# Mutating a nanobody at a strand face of a DUF2846 protein

A tyrosine on a β-strand marked the centre of the site studied here, on a DUF2846 domain-containing protein from the Bacteroidota/Chlorobiota group. Around it lay a leucine, an asparagine and acidic side chains, bordered by loops. The binder was a 112-residue nanobody. All structures and binding effects were computed, and no design was made or assayed.

Target sequence: MFFKRISFVFSILFFITACSKPKHNFYVHNKGPITIDSLHIFFGDENYLIEDIQPQMSKSLRIYRLGGHKLALQPDTGKTMYLTNVLEPSFKGTLKLIITKEQIVSSSIFPN

Starting nanobody: EVQLVESGGGLVQAGGSLRLSCVASGITVGDSILAWYRQPPGNERDWVATITPTITVYADSVKGRFTVSRDNAKNTLYLQMNSLEPEDTATYYCWDQETSIWGQGTLVTVSS

Backbone model:
């Protein structure tokens, strides 16, 4: 009787501690031959930072309002790169960018 | 739940100094990407500085005058502000990049 109750309590505690984390909805992939030591992502009044994007590496983060504003990328050196299309304000999907230090090579939009 | 609480704001004469604190809970300051922002009265929120586990970056307007640091034992982020100018008058906020959580802010008034 006690062993079954202890096992049940342990199972419940395990489920509570396994709560889901917020999904990342913004991905960048470095297709260039040069490491991007830091990358600023400007969206609205927010300035997100990603570090150490080596060649062929992907990094990600969550941008809670990934729509309704221009998105710009500024590597540690070089010009600010702008995404030409503005996502609708209600966008709830995922944005994946392929970049180099000089340009946005492609963008892929994955609706929810 | 992530919570950030700023303190240390007040009235200071031009040329003076203040140290702001941001006490965090629900995150580990030493492993986080954290930022200071400020909102001057009647204006948009401006980025001030970002600290990561490896680097600190500053807006040009505060370089050489402001220093970001942290105390991992107290789970606290600091902003040391020296050589204060009236243009530094703002509500100062800390921000956690992973969660996009803001503190409630602390007001700094720099009088001439």
């Amino acid at each position: 009787m006690f062993f079954k109750r202890i096992s049940f309590v342990f199972s419940i505690l395990f489920f509570i501690t396994a709560c889901s984390k917020p999904k990342h909805n913004f991905y960048v992939h470095n297709k260039g031959p040069i490491t991007i030591d830091s990358l600023h992502i400007f969206f609205g009044d927010e300035n997100y930072l990603i570090e150490d994007i080596q060649p062929q590496m992907s990094k990600s983060l969550r941008i809670y309002r990934l729509g309704g504003h221009k998105l710009a990328l500024q590597p540690d050196t070089g010009k600010t790169m702008y995404l030409t299309n503005v996502l609708e304000p209600s966008f709830k999907g995922t944005l994946k960018l392929i970049i180099t230090k000089e340009q946005i090579v492609s963008s892929s939009i994955f609706p929810n | 739940e992530v919570q950030l609480v700023e303190s240390g704001g007040g009235l200071v004469q031009a040329g003076g100094s203040l140290r702001l604190s941001c006490v965090a809970s629900g995150i580990t300051v030493g492993d986080s990407i954290l930022a200071w922002y400020r909102q001057p009265p009647g204006n948009e929120r401006d980025w001030v500085a970002t600290i990561t586990p490896t680097i600190t970056v500053y807006a040009d307007s505060v370089k050489g005058r402001f220093t970001v640091s942290r105390d991992n034992a107290k789970n606290t982020l600091y902003l040391q502000m020296n050589s204060l100018e009236p243009e530094d008058t703002a509500t100062y906020y800390c921000w956690d990049q992973e969660t996009s959580i803001w503190g409630q802010g602390t007001l700094v008034t720099v009088s001439s």

Residues are numbered sequentially along each chain, without an antibody scheme. Initially, the nanobody's framework met target Asp45, Asn47 and His40, its CDR2 loop met Leu49 and Glu51, and CDR3 reached Tyr48, Leu49, His24 and Tyr64. Each round mutated the current lead, the best design so far, and was judged against it.

## Round 1: Trp95→Leu

Trp95, in the nanobody's CDR3, rested against target Tyr48. The leucine variant was a far poorer predicted binder and was discarded. No reliable pose emerged, probably because leucine lacked the broad aromatic surface that had supported the tyrosine.

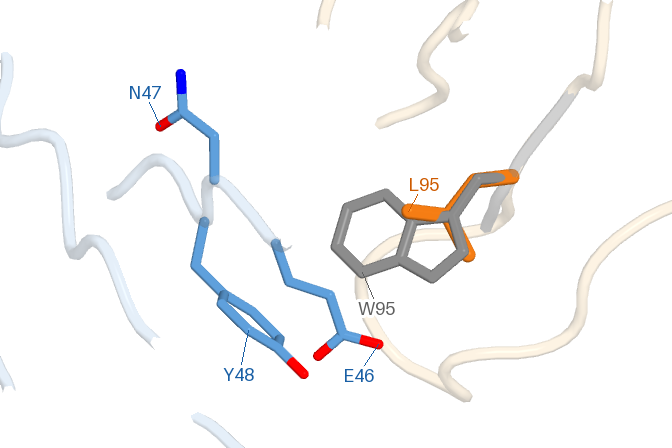
Trp95→Leu overlaid on the earlier pose, with the old side chain gray, the new one orange, and target Glu46, Asn47 and Tyr48 blue. Here and below, any dashes link polar atoms that lie close in one sampled model; the text counts only contacts that most of the models share.

## Round 2: Thr52→His

In CDR2, Thr52 both lay against target Glu51 and hydrogen-bonded to it. Histidine was predicted to impair binding severely and was rejected. The binder could not be placed with confidence. An imidazole can donate a hydrogen bond, but it may have been too bulky to replace a short hydroxyl here.

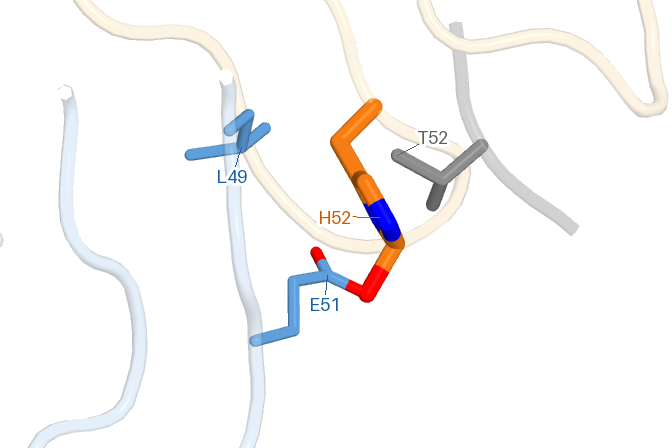
Thr52→His beside target Leu49 and Glu51.

## Round 3: Ile33→Leu/Ser100→Thr

Ile33 in CDR1 grazed target Leu49, while Ser100 in CDR3 leaned on target Tyr64. Together the mutations brought a large predicted loss, and the starting design remained the lead. Although both were chemically conservative, the pose became uncertain, and this round could not assign the loss to either.

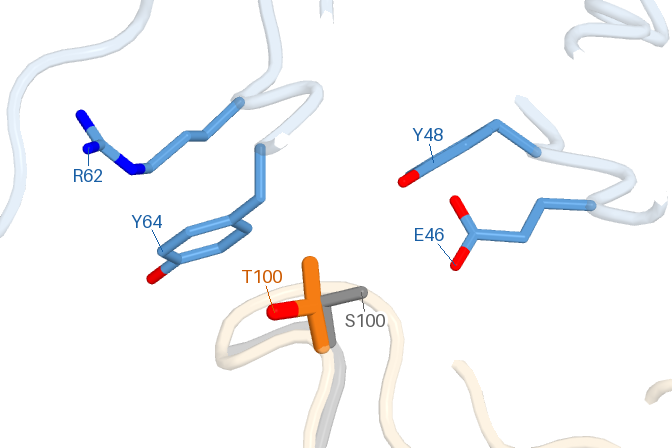
Ser100→Thr overlaid on the earlier pose, near target Glu46, Tyr48, Arg62 and Tyr64.

## Round 4: Thr54→Ile

Thr54 supplied a second CDR2 hydrogen bond to target Glu51. Isoleucine was computed to be highly unfavorable and was dropped. The model found no dependable arrangement. Isoleucine kept threonine's branching but lacked its hydroxyl, which suggested that the carboxylate needed a polar partner here.

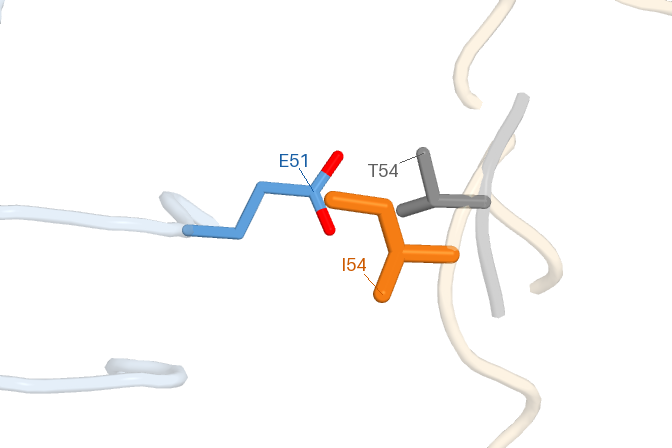
Thr54→Ile beside target Glu51.

## Round 5: Val57→Ser

Val57 in CDR2 made only glancing contact with target His40 and Leu49. Serine left predicted binding about the same and was not retained. It hydrogen-bonded to His40, and binder Thr52 and Ile55 settled against Leu49. The new bond may only have repaid the cost of removing water from its partners.

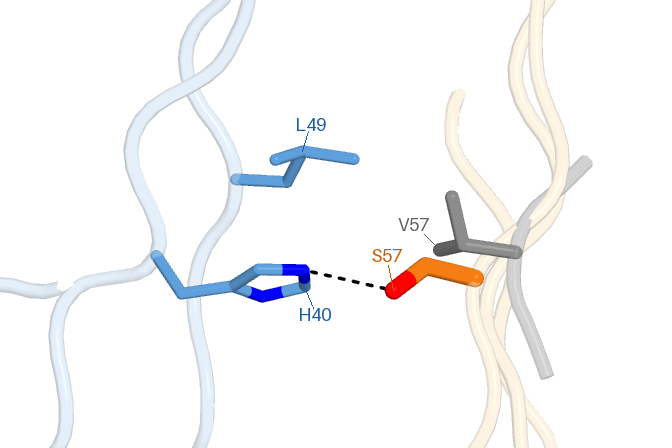
Val57→Ser with target His40 and Leu49.

## Round 6: Ile33→Val/Thr99→Ile

Binder Ile33 brushed target Leu49, and Thr99 in CDR3 brushed target Tyr64. The double mutant was a better predicted binder and became the current lead. Val33 had no persistent target contact, and Ile99 still only skimmed Tyr64. The contacts did not explain the gain, and neither mutation could be credited separately.

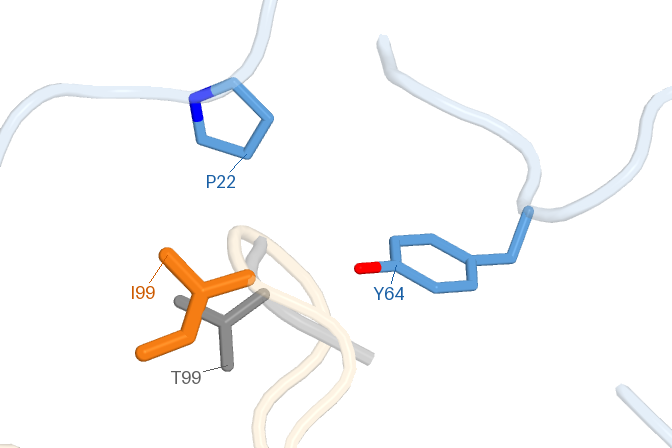
Thr99→Ile near target Pro22 and Tyr64.

## Round 7: Gln97→Val

Gln97 in CDR3 lay against target Tyr48 and hydrogen-bonded to the backbone of Leu49. Valine caused a large predicted loss and was set aside. No trustworthy pose remained. A short hydrocarbon side chain presumably could not reproduce glutamine's reach and polar contact with the strand.

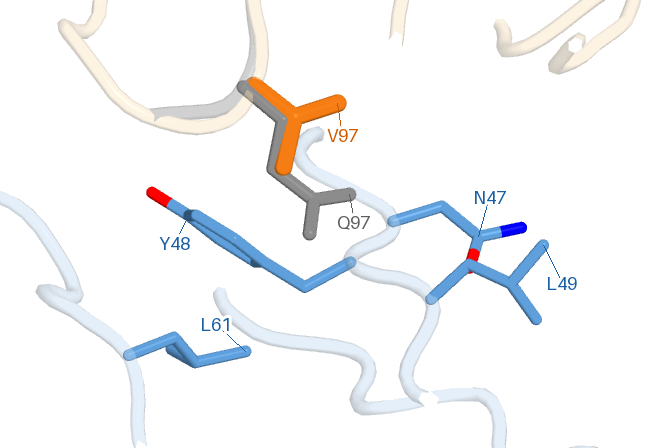
Gln97→Val overlaid on the earlier pose, with target Asn47, Tyr48, Leu49 and Leu61.

## Round 8: Thr54→Arg

Binder Thr54 was hydrogen-bonded to target Glu51. With arginine, predicted binding was essentially unchanged, and the lead kept threonine. Arg54 lay along Glu51 and formed a salt bridge with it. This apparently met the need for a polar partner, although a flexible, solvated charge pair need not outperform a short hydrogen bond.

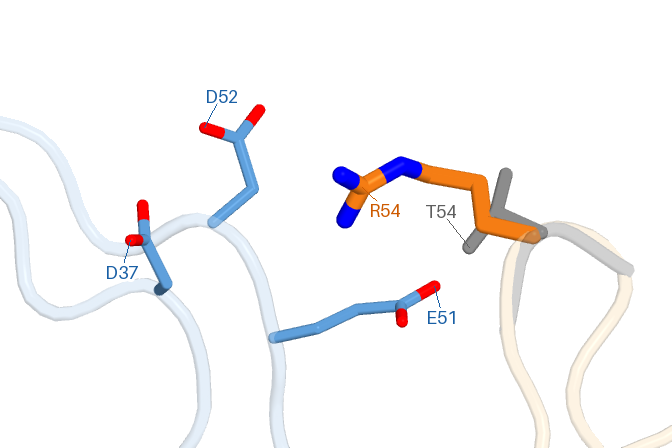
Thr54→Arg with the old binder overlaid on the new pose, near target Asp37, Glu51 and Asp52.

## Round 9: Ser100→Glu

Binder Ser100 sat against target Tyr64. Glutamate was computed to be strongly unfavorable and was not kept. The complex had no well-defined pose. Although target Arg62 offered a positive charge nearby, the longer, acidic side chain may have crowded the tyrosines or been repelled by target Glu46.

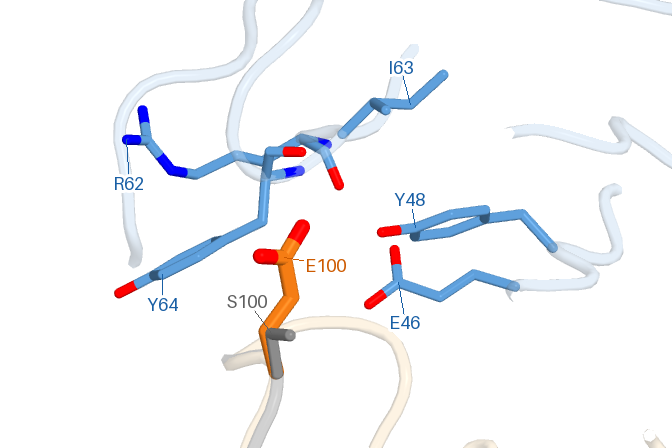
Ser100→Glu overlaid on the earlier pose, with target Glu46, Tyr48, Arg62, Ile63 and Tyr64.

## Round 10: Gly26→Asp/Thr54→Ser

Gly26 in CDR1 had no lasting target contact, whereas Thr54 bonded to target Glu51. The pair was computed to be roughly neutral, so the lead stood. Asp26 stayed clear of the target and Ser54 preserved the hydrogen bond, while framework Arg45 no longer packed against target Asp45. Position 54 seemed to depend more on its hydroxyl than its methyl group.

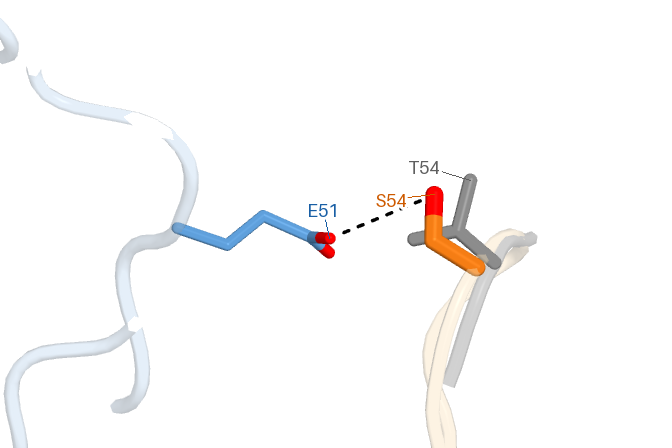
Thr54→Ser beside target Glu51.

## Round 11: Val57→Pro

Binder Val57 lightly touched target His40 and Leu49. Proline produced no appreciable predicted change and was not adopted. Its ring nestled against both residues, and binder Ile55 gained contact with Leu49. As with serine, extra contact brought no benefit, suggesting a tolerant, peripheral position.

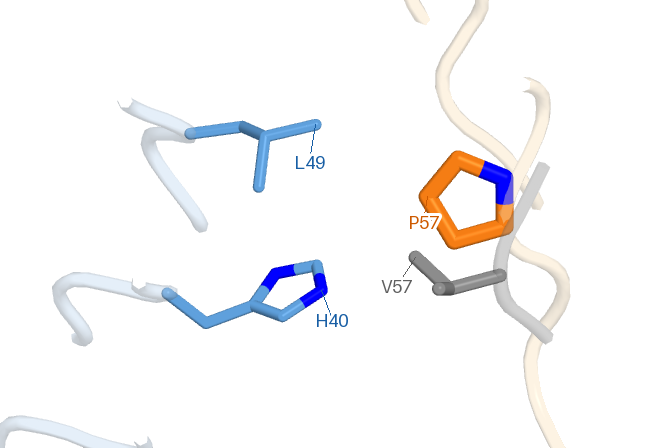
Val57→Pro with target His40 and Leu49.

## Round 12: Gln97→Tyr

Binder Gln97 contacted target Tyr48 and the Leu49 backbone. Tyrosine was predicted to impair binding greatly, and glutamine was retained. The variant could not be positioned reliably. A rigid ring probably could not fit where the slender amide had reached the strand, despite carrying a hydroxyl.

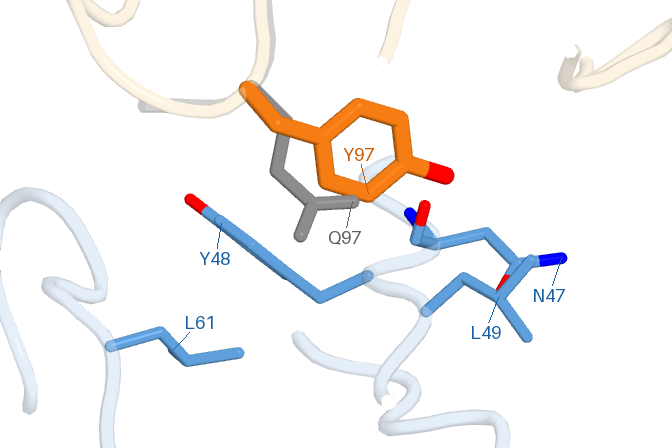
Gln97→Tyr overlaid on the earlier pose, with target Asn47, Tyr48, Leu49 and Leu61.

## Round 13: Val57→Pro/Gln97→Asp

Binder Val57 skirted target His40 and Leu49, while Gln97 engaged Tyr48 and the Leu49 backbone. This combination was a much poorer predicted binder and was discarded. Its pose was unresolved. Because Pro57 alone had been neutral, Asp97 was the likelier cause, being shorter than glutamine, charged and without a side-chain hydrogen-bond donor.

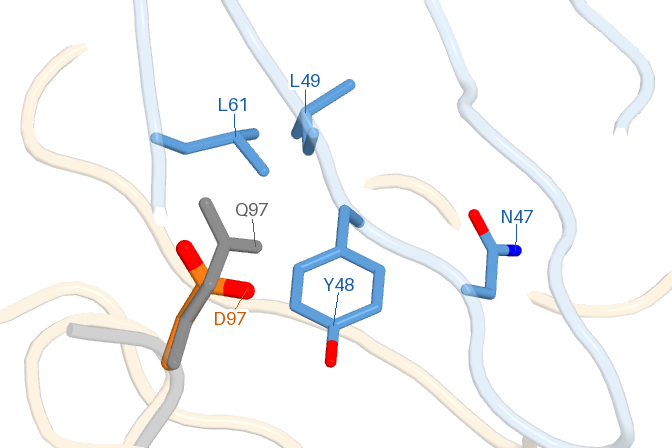
Gln97→Asp overlaid on the earlier pose, with target Asn47, Tyr48, Leu49 and Leu61.

## Round 14: Ser100→Thr

Binder Ser100 rested on target Tyr64 in the current lead, which carried Val33 and Ile99. Threonine was predicted to improve binding and was carried forward. Thr100 packed against both Tyr48 and Tyr64 and hydrogen-bonded to target Arg62, as did the backbone of binder Ile99. The added methyl group plausibly filled space by the two rings while keeping the residue compact. The loss in round 3 may therefore have reflected Leu33 or the different neighbor at position 99.

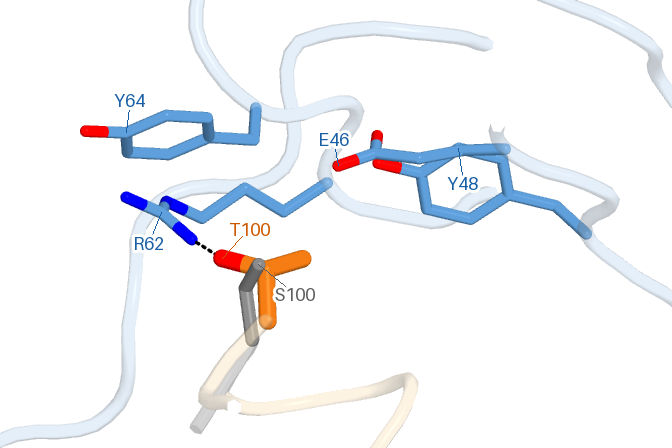
Ser100→Thr with target Glu46, Tyr48, Arg62 and Tyr64.

## Round 15: Ile99→Trp

Binder Ile99 now touched target Pro22 and bonded to Arg62 through its backbone. Tryptophan gave a predicted gain, and this variant became the current lead. Trp99 kept the backbone bond and spread across target Ser20, Lys21 and Pro22. Its flat indole probably covered more of this loop than isoleucine could.

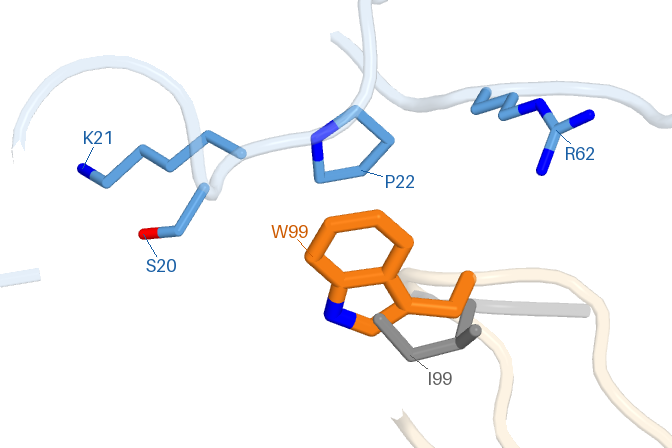
Ile99→Trp with target Ser20, Lys21, Pro22 and Arg62.

## Round 16: Ile55→Tyr/Trp99→Glu

Ile55 in CDR2 lay against target Glu51, while Trp99 covered the Ser20–Pro22 loop and bonded to Arg62. The predicted loss from the two mutations was large, and neither was kept. No credible pose was obtained. Removing the indole may have uncovered the loop, and tyrosine may have crowded Glu51, but the effects could not be separated.

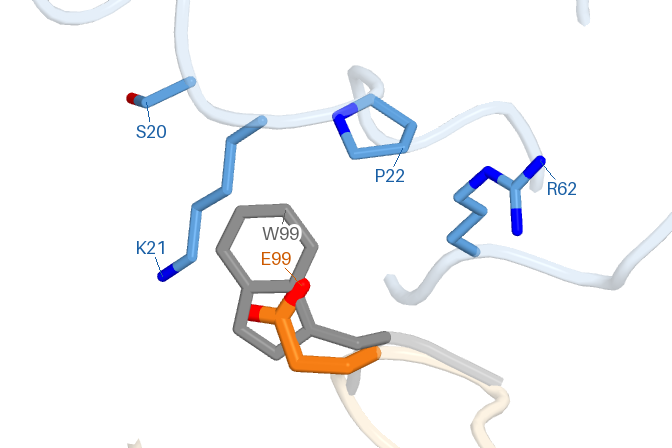
Trp99→Glu near target Ser20, Lys21, Pro22 and Arg62.

## The resulting design

The best design came from round 15 and differed from the start by Ile33→Val/Thr99→Trp/Ser100→Thr. It was a far better predicted binder than the starting nanobody, with a confidently modelled interface.

Final nanobody: EVQLVESGGGLVQAGGSLRLSCVASGITVGDSVLAWYRQPPGNERDWVATITPTITVYADSVKGRFTVSRDNAKNTLYLQMNSLEPEDTATYYCWDQEWTIWGQGTLVTVSS

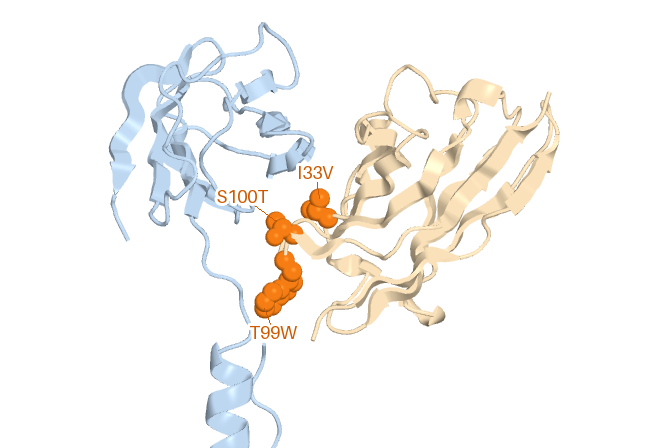
The whole final complex, with the target pale blue, the binder pale orange and the side chains that differ from the start as orange spheres.

## What the predictions favored

At the central target strand, the predictions favored binder Trp95 against Tyr48 and Gln97 reaching the Leu49 backbone. Framework Tyr37 and Trp47 met target Asn47, and Thr50 met Leu49, although these were never varied. Target Glu51 was suited by a small hydroxyl at binder position 52 and a hydrogen-bond donor at 54, where threonine, serine or arginine served.

The clearest predicted gains lay at the bordering loops. These favored a large aromatic residue at binder position 99 over target Ser20–Pro22, and threonine at 100 against Tyr48 and Tyr64, with a hydrogen bond to Arg62. Extra contacts from binder position 57 offered no predicted advantage.

The changes to avoid in the binder were shrinking Trp95 to leucine, replacing Gln97, enlarging Thr52 to histidine, making position 54 nonpolar, placing glutamate at 100, and combining Tyr55 with Glu99.